Scientist: Which surface of the target does the binder cover?

Colleague: Mainly one exposed helix and the loops at either end of it, on the bacterial enzyme 2-amino-4-hydroxy-6-hydroxymethyldihydropteridine pyrophosphokinase. The 91-residue minibinder lays its four-stranded sheet across that patch. The structures and the changes in binding described here are all predictions, not measurements.

Scientist: The target sequence is: MSSQPSPQKCSHYAIVSVGTNIEPEINLQKSRAILQAEMTLLGEAKVIQTAPDGYQLQPDFLNGAYYVGTELTYEAFNQYLKDVEKRLGRVKGPIKSGPRCIDLDIIVWDGEVVHDDYRQNKHYVVDPVNELLDRFQIAIEPR

The starting binder is: MTLEELKEFISKILKEINEKYKDKLTIEEVGKILFEKVKEKFPNEPGYEFEFDEETNIVYIIVETKNGEILVTLLYDSETKKIFKFFAFLE

In silico complex, binder last:
């Protein structure tokens, strides 16, 4: 069986990048707690603080990454991450579809890079993801 | 009712829906059936709300209880075309 750090095998493994500049410490903590409760959270990268890309009149971001095991398929897990984004932006009452307070993106899925931010070497994605790839010795298909 | 009672009931109903209808229903239709079954099973709660987000294809069922609000999320797995997953938590 796999030598991944989890004692239980999951159907799929993902590295998820996270970024937020709206109450970023709180929203990172909440996102971690949700993934820990609902999925298999295998690891998390060190959080980094980055300047906004492009438009500089917004606050600095906190960026990180999560190594997550899941039983969901790729499409279902992507929908799940969108759900987590909406839950974190929710005010009590109806679910709102407005600006989200946190971005959660699948960067690596079962050893394959699936997101252009990694391919384009955006450091705020690449650095946390590479930390997890190195720590957990995850081989990826380049390209 | 409690979060665990609701989760157990939803798990049961989703199994029954999957067995009866398999992949013949949309996630919105599954959600509407589930919502009516929840109201039928737990009829004395302060409030019930159903929402469907067409952009994300996600169903939300919201139950107000005396202990807080339970938000239930239903997801459709389009690769298998029949697996309904849900998450629920109490605020």
């Amino acid at each position: 069986m796999s030598s991944q750090p989890s004692p239980q095998k999951c159907s799929h493994y993902a590295i998820v990048s996270v970024g937020t500049n709206i109450e970023p410490e709180i929203n990172l903590q909440k996102s971690r707690a949700i993934l820990q409760a609902e999925m298999t959270l295998l690891g998390e990268a060190k959080v980094i603080q980055t300047a906004p890309d492009g438009y500089q009149l917004q606050p600095d971001f906190l960026n990180g990454a999560y190594y997550v095991g899941t039983e969901l398929t790729y499409e279902a897990f992507n929908q799940y991450l969108k759900d987590v984004e909406k839950r974190l932006g929710r005010v009590k009452g109806p679910i709102k579809s407005g600006p989200r307070c946190i971005d959660l993106d699948i960067i690596v899925w079962d050893g394959e890079v699936v997101h252009d931010d990694y391919r384009q070497n955006k450091h705020y994605v690449v650095d946390p993801v590479n930390e997890l790839l190195d720590r957990f010795q995850i081989a990826i298909e380049p390209r | 009712m409690t979060l665990e009672e609701l989760k157990e009931f939803i798990s049961k109903i989703l199994k029954e829906i999957n067995e009866k209808y398999k992949d013949k229903l949309t996630i919105e239709e599954v959600g509407k059936i589930l919502f009516e079954k929840v109201k039928e099973k737990f009829p004395n709660e302060p409030g019930y709300e159903f929402e469907f987000d067409e952009e994300t294809n996600i169903v939300y069922i919201i139950v107000e209880t005396k202990n807080g609000e339970i938000l239930v999320t239903l997801l459709y797995d389009s690769e298998t075309k029949k697996i309904f997953k849900f998450f629920a938590f109490l605020e």

Each candidate makes one replacement in the best design so far. What happens with p.Glu79Arg?

Colleague: This binder loop glutamate rests against target Thr73. Arginine is expected to hurt, and the candidate has no reliable bound position. The longer side chain or reversed charge may fit poorly here. The starting design stays.

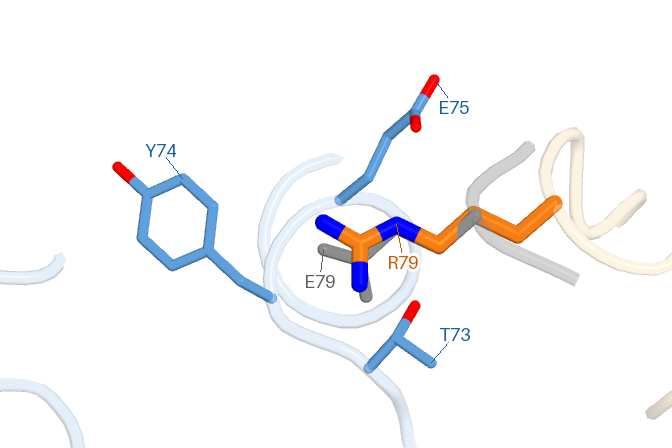
Binder p.Glu79Arg beside target Thr73, Tyr74 and Glu75, with the old side chain gray, the new one orange and target residues blue. These views use one predicted model apiece and draw its polar contacts as dashes; only those that persist from model to model count as bonds in the text.

Scientist: What about p.Thr73Ser, in the binder's third strand?

Colleague: The threonine lies against target Asp83 and hydrogen-bonds to it. Predicted binding is improved, so serine is carried forward. It keeps the hydrogen bond without the packing. Elsewhere, binder Glu49 and Ile62 reach target Arg90 and binder Ile58 meets target Gln79, while binder Asp77 loses its hydrogen bond to target Thr73. Removing the methyl group may let the sheet settle differently on the helix.

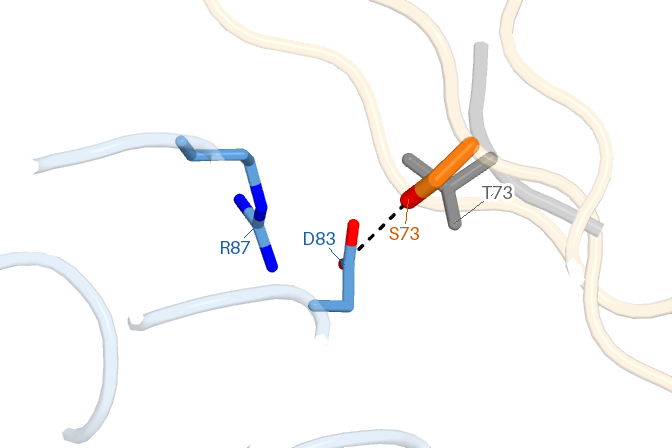
Binder p.Thr73Ser with target Asp83 and Arg87.

Scientist: And p.Ser73Gly at the same position?

Colleague: The serine's contact is that hydrogen bond to target Asp83. Glycine is predicted to bind far worse, and serine stays. No convincing complex emerges. Serine and threonine both offer the carboxylate a hydroxyl, which probably matters, and glycine may also loosen the strand.

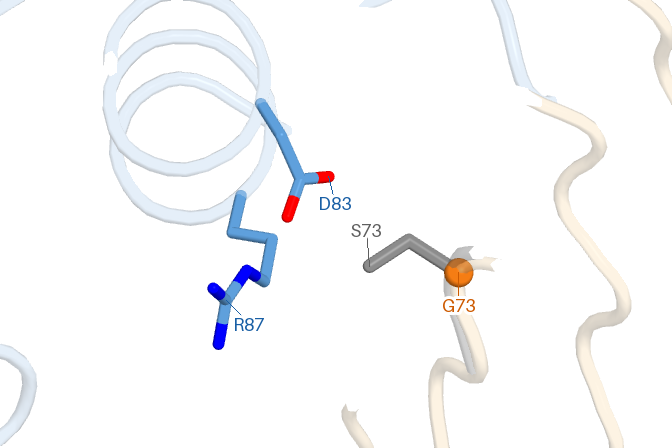
Binder p.Ser73Gly overlaid on the earlier design's pose, with target Asp83 and Arg87.

Scientist: How does p.Asp77Phe fare?

Colleague: At this stage the aspartate, at the end of the binder's third strand, only grazes target Glu71 and Leu72. The replacement is predicted to be strongly deleterious and is dropped. The binder cannot be placed with confidence. Such faint contacts hardly explain that, though a large ring may not fit where a small polar group does.

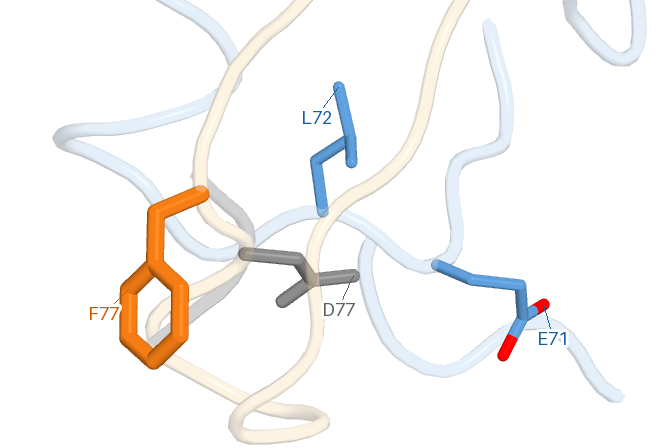
Binder p.Asp77Phe laid onto the earlier design's pose, near target Glu71 and Leu72.

Scientist: What does p.Tyr60Ile do in the second strand?

Colleague: Binder Tyr60 hydrogen-bonds to target Asp83 and leans on target Lys86. Predicted binding is essentially unchanged, so tyrosine remains. Isoleucine keeps the lysine contact but cannot make the hydrogen bond. Binder Glu51 switches its salt bridge from target Lys86 to Arg90, and binder Asp53 presses against that lysine, so the rearrangement may offset the loss.

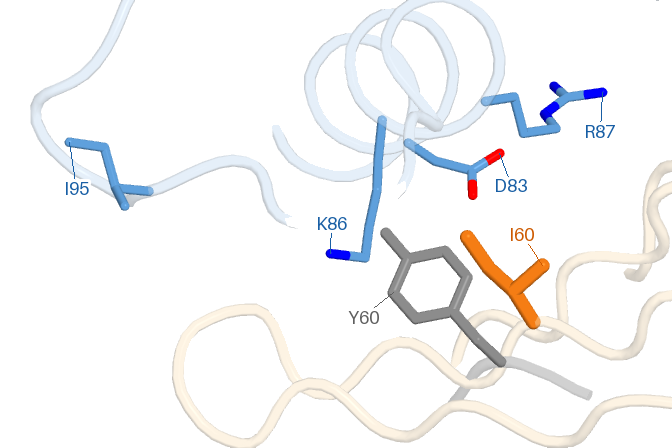
Binder p.Tyr60Ile among target Asp83, Lys86, Arg87 and Ile95.

Scientist: And the loop replacement p.Thr56Ile?

Colleague: Binder Thr56 hydrogen-bonds to target Gln79 through its backbone. The modelled interface improves, making this the best design so far. Isoleucine preserves the backbone bond and adds packing against target Lys82, although binder Ile62 leaves target Arg90. A lysine has a long hydrocarbon stem beneath its charge, which plausibly suits a nonpolar neighbour.

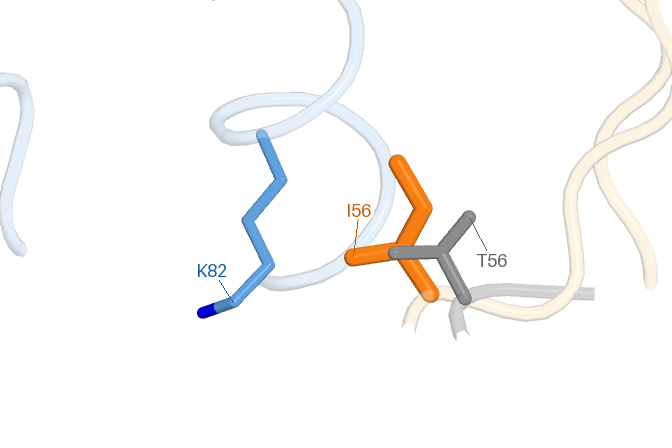
Binder p.Thr56Ile next to target Lys82.

Scientist: What comes of p.Tyr76Gln?

Colleague: This tyrosine in the binder's third strand just brushes target Gln79. The change is predicted to be neutral and is not kept. Glutamine makes the same faint contact, with some reshuffling of contacts elsewhere. The aromatic ring apparently contributes little.

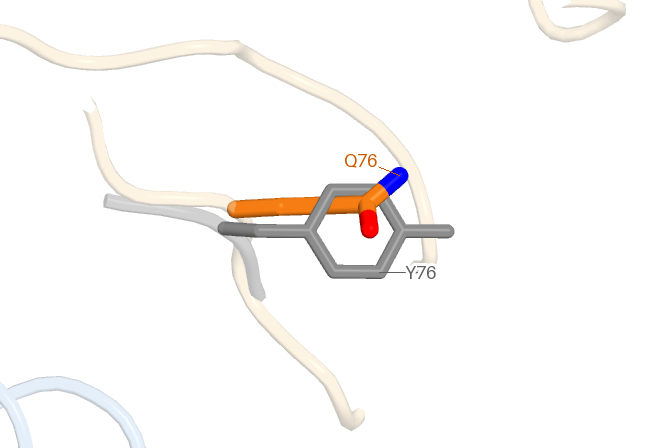
Binder p.Tyr76Gln, with no target residue near enough to draw.

Scientist: What about p.Asp77Trp?

Colleague: Binder Asp77 now has a light contact with target Thr73. Predicted binding is greatly reduced, so aspartate stays. As with phenylalanine, there is no dependable bound arrangement, suggesting that the site dislikes aromatic bulk, needs the carboxylate, or both.

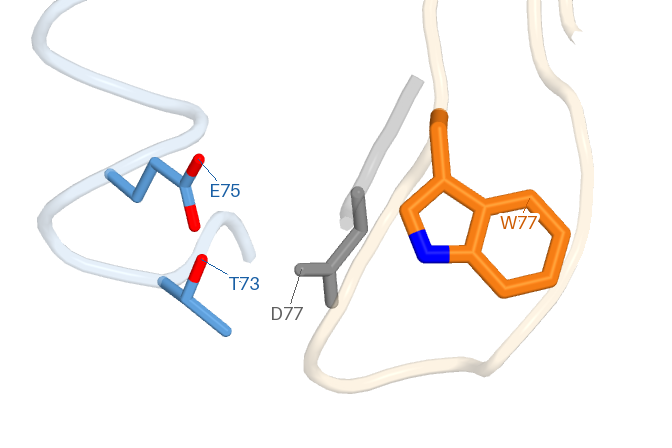
Binder p.Asp77Trp superimposed on the earlier design's pose, with target Thr73 and Glu75.

Scientist: How about p.Phe89Arg, in the fourth strand?

Colleague: Binder Phe89 is only just within reach of target Arg87. The candidate is predicted to bind about as well, and phenylalanine is retained. Arginine skims target Ala33, Ile34, Ala37, Glu38 and Arg87 without forming a salt bridge. Proximity alone seems to add little.

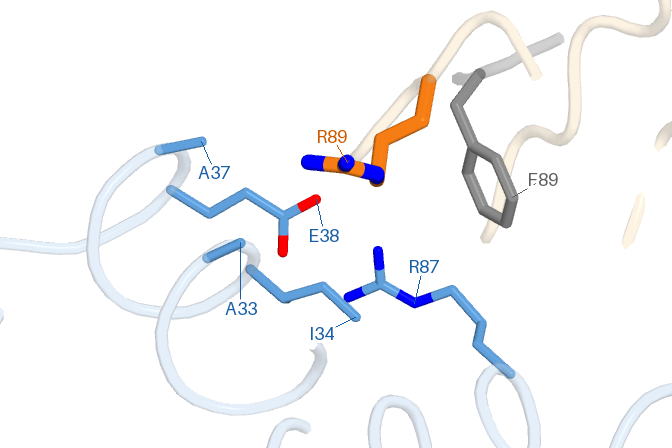
Binder p.Phe89Arg with target Ala33, Ile34, Ala37, Glu38 and Arg87.

Scientist: What follows from p.Ser78Tyr?

Colleague: This binder loop serine hydrogen-bonds to target Glu75. The replacement is expected neither to help nor to hurt, and is left out. Tyrosine finds no lasting partner on the target, so that bond looks dispensable, perhaps because water can take its place.

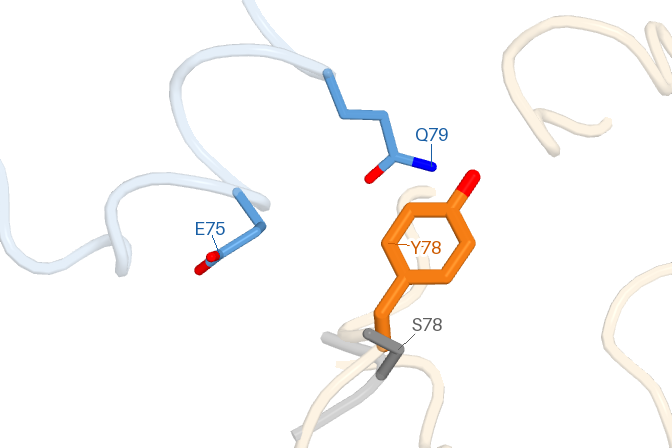
Binder p.Ser78Tyr near target Glu75 and Gln79.

Scientist: And p.Glu45Asp?

Colleague: Binder Glu45 sits in a loop with no persistent target contact. Predicted binding is about the same, and glutamate stays. Aspartate has no such contact either, as one might expect when the charge is kept and the side chain merely shortened.

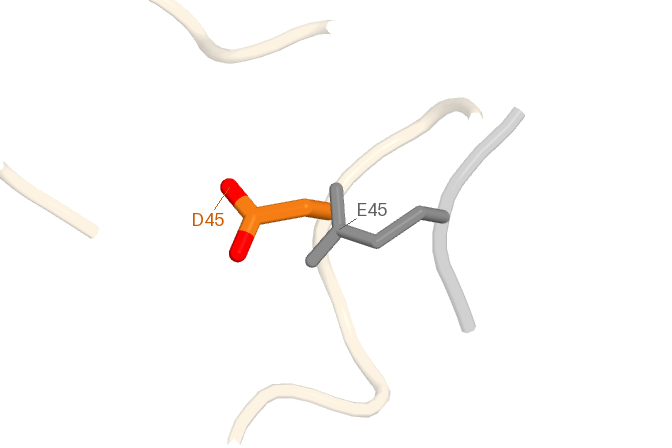
Binder p.Glu45Asp, with no target residue close enough to show.

Scientist: What does p.Asn57His change?

Colleague: The asparagine, in the binder's second strand, makes a backbone hydrogen bond to target Gln79. Histidine is predicted to be neutral and is not adopted. The bond survives, presumably because it does not depend on the side chain.

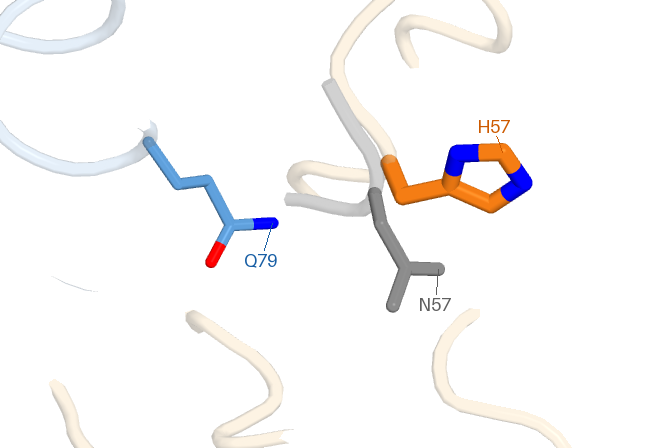
Binder p.Asn57His beside target Gln79.

Scientist: How does p.Tyr76Lys compare?

Colleague: Binder Tyr76 still only brushes target Gln79. This candidate is predicted to bind far better and becomes the best design so far. Lysine's own contact is just as faint, so it does not explain the gain. However, binder Asp77 gains a hydrogen bond to the backbone of target Thr73, and binder Glu79 no longer sits close to the like-charged target Glu75. Binder Ile58 also comes away from target Asp83. Since glutamine is predicted to make no difference here, the positive charge is a likelier cause than removal of the ring, perhaps by balancing and repositioning this acidic stretch.

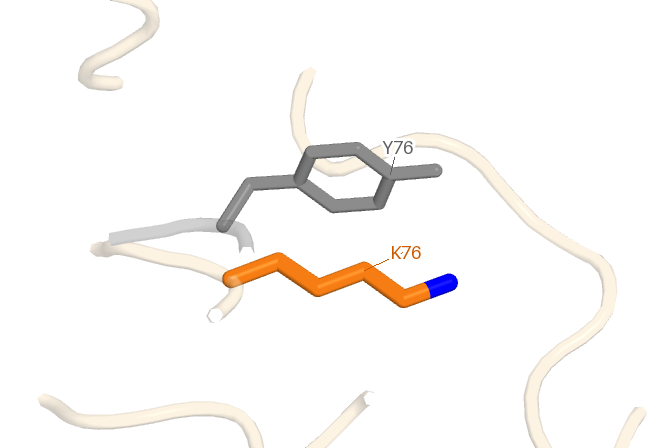
Binder p.Tyr76Lys, with no target residue within drawing distance.

Scientist: What about p.Phe84Leu?

Colleague: Binder Phe84, in the fourth strand, lies against target Leu72. The modelled interface deteriorates, so phenylalanine stays. Leucine still meets the same partner, and binder Ala88 gains contact with target Arg87. The contacts give no clear cause, though the broader ring may cover the target leucine more fully.

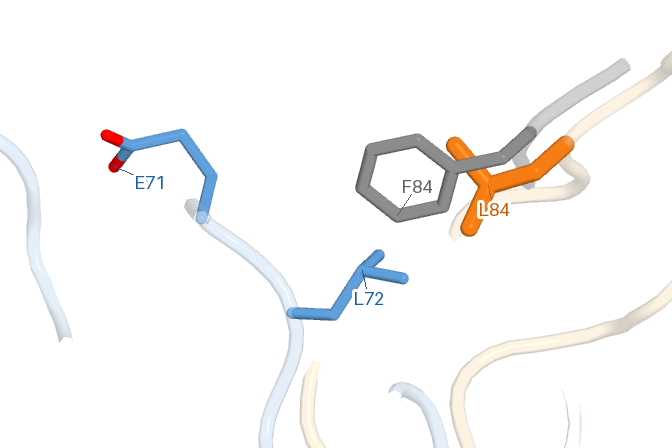
Binder p.Phe84Leu with target Glu71 and Leu72.

Scientist: And p.Leu75Ser?

Colleague: From the third strand, binder Leu75 nestles among target Ala76, Gln79 and Tyr80. Serine is expected to hurt a great deal and is discarded. It only grazes target Gln79, and binder Asp77 loses its bond to the backbone of target Thr73, although binder Ile58 returns to target Asp83. A small polar side chain probably leaves this largely nonpolar patch unfilled.

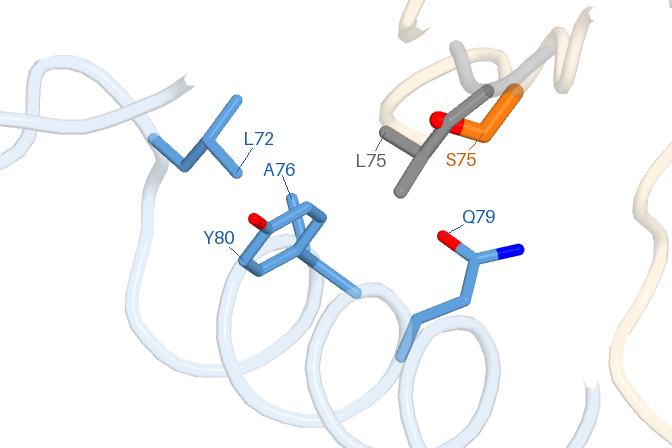
Binder p.Leu75Ser among target Leu72, Ala76, Gln79 and Tyr80.

Scientist: What happens with p.Glu49Ile, in the first strand?

Colleague: Binder Glu49 has a glancing contact with target Ile95. Predicted binding is effectively unchanged, and glutamate is kept. Isoleucine touches target Pro94 just as lightly. Among other shifts, binder Glu51 trades its salt bridge with target Lys86 for one with target Lys96. The position seems too peripheral to benefit from a nonpolar group.

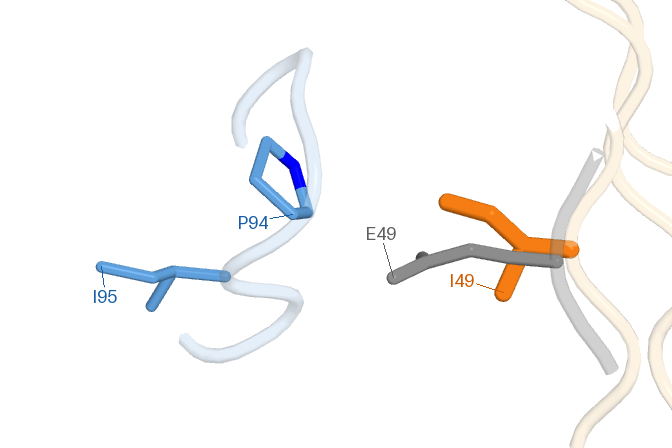
Binder p.Glu49Ile near target Pro94 and Ile95.

Scientist: What does p.Asp77Trp do with binder Lys76 beside it?

Colleague: The aspartate now hydrogen-bonds to both the backbone and side chain of target Thr73, and sits snugly against that residue and target Ala76. Tryptophan is again predicted to be strongly deleterious, so aspartate remains. No trustworthy complex results. The ring cannot accept those bonds and probably crowds the site.

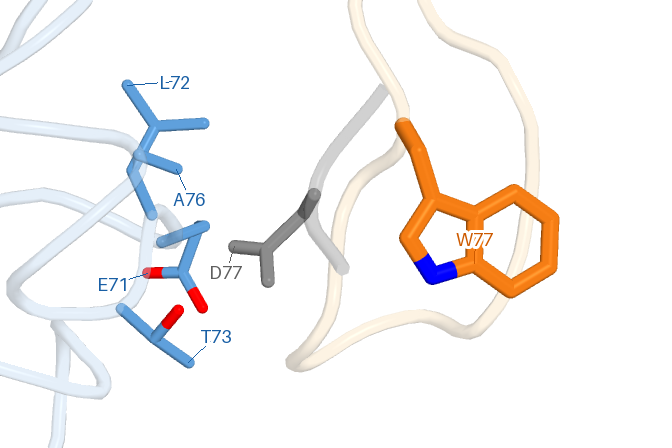
Binder p.Asp77Trp placed on the earlier design's pose, with target Glu71, Leu72, Thr73 and Ala76.

Scientist: And p.Leu71Asn?

Colleague: Binder Leu71, in the third strand, rests on target Arg87 and Arg90. Predicted binding is sharply reduced, and leucine is retained. The candidate's placement on the target is uncertain. Arginines offer hydrocarbon stems for packing, which the polar asparagine probably covers poorly, and asparagine is also less suited to a strand.

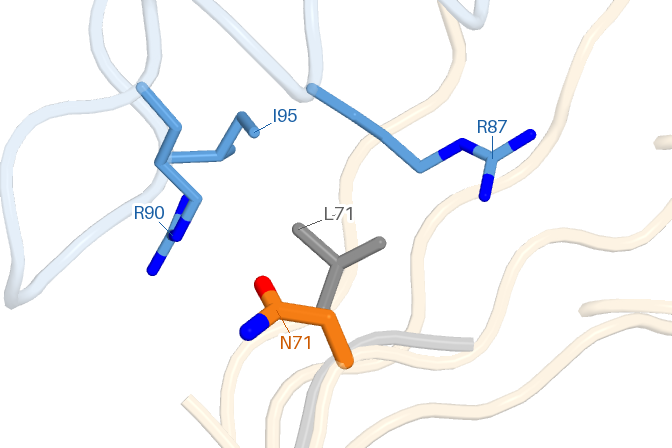
Binder p.Leu71Asn overlaid on the earlier design's pose, with target Arg87, Arg90 and Ile95.

Scientist: Which design is best overall?

Colleague: The one carrying p.Thr73Ser, p.Thr56Ile and p.Tyr76Lys, which is predicted to bind far better than the start and has a confidently modelled interface. Its sequence is: MTLEELKEFISKILKEINEKYKDKLTIEEVGKILFEKVKEKFPNEPGYEFEFDEEINIVYIIVETKNGEILVSLLKDSETKKIFKFFAFLE

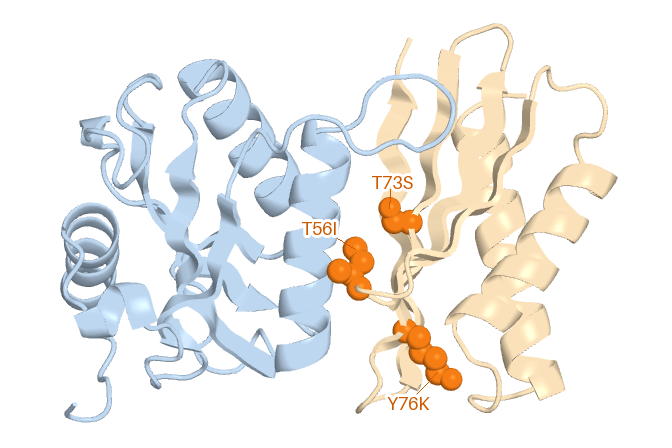
The whole final complex, with the target pale blue, the binder pale orange and the side chains that differ from the start as orange spheres.

Scientist: So what does this target want from a binder?

Colleague: The predictions favor a third strand that alternates nonpolar and polar contacts along the helix. That means a leucine at binder position 71 against target Arg87 and Arg90, a small hydroxyl at 73 for target Asp83, a leucine at 75 against target Ala76, Gln79 and Tyr80, and an aspartate at 77 for target Thr73. They also favor lysine at binder position 76, apparently acting indirectly, isoleucine at 56 against target Lys82, and phenylalanine over leucine at 84 against target Leu72.

Around these, binder Glu51 and Asp53 form salt bridges with target Lys86, binder Glu69 pairs with target Arg90, and binder Phe86 covers target Glu38, Met39 and Tyr80, though no candidate tests those binder positions. The replacements tried at binder positions 45, 49, 57, 60, 78 and 89 make little predicted difference. What the predictions disfavor in the binder is a small polar residue at 71 or 75, glycine at 73, a bulky aromatic at 77 and arginine at 79.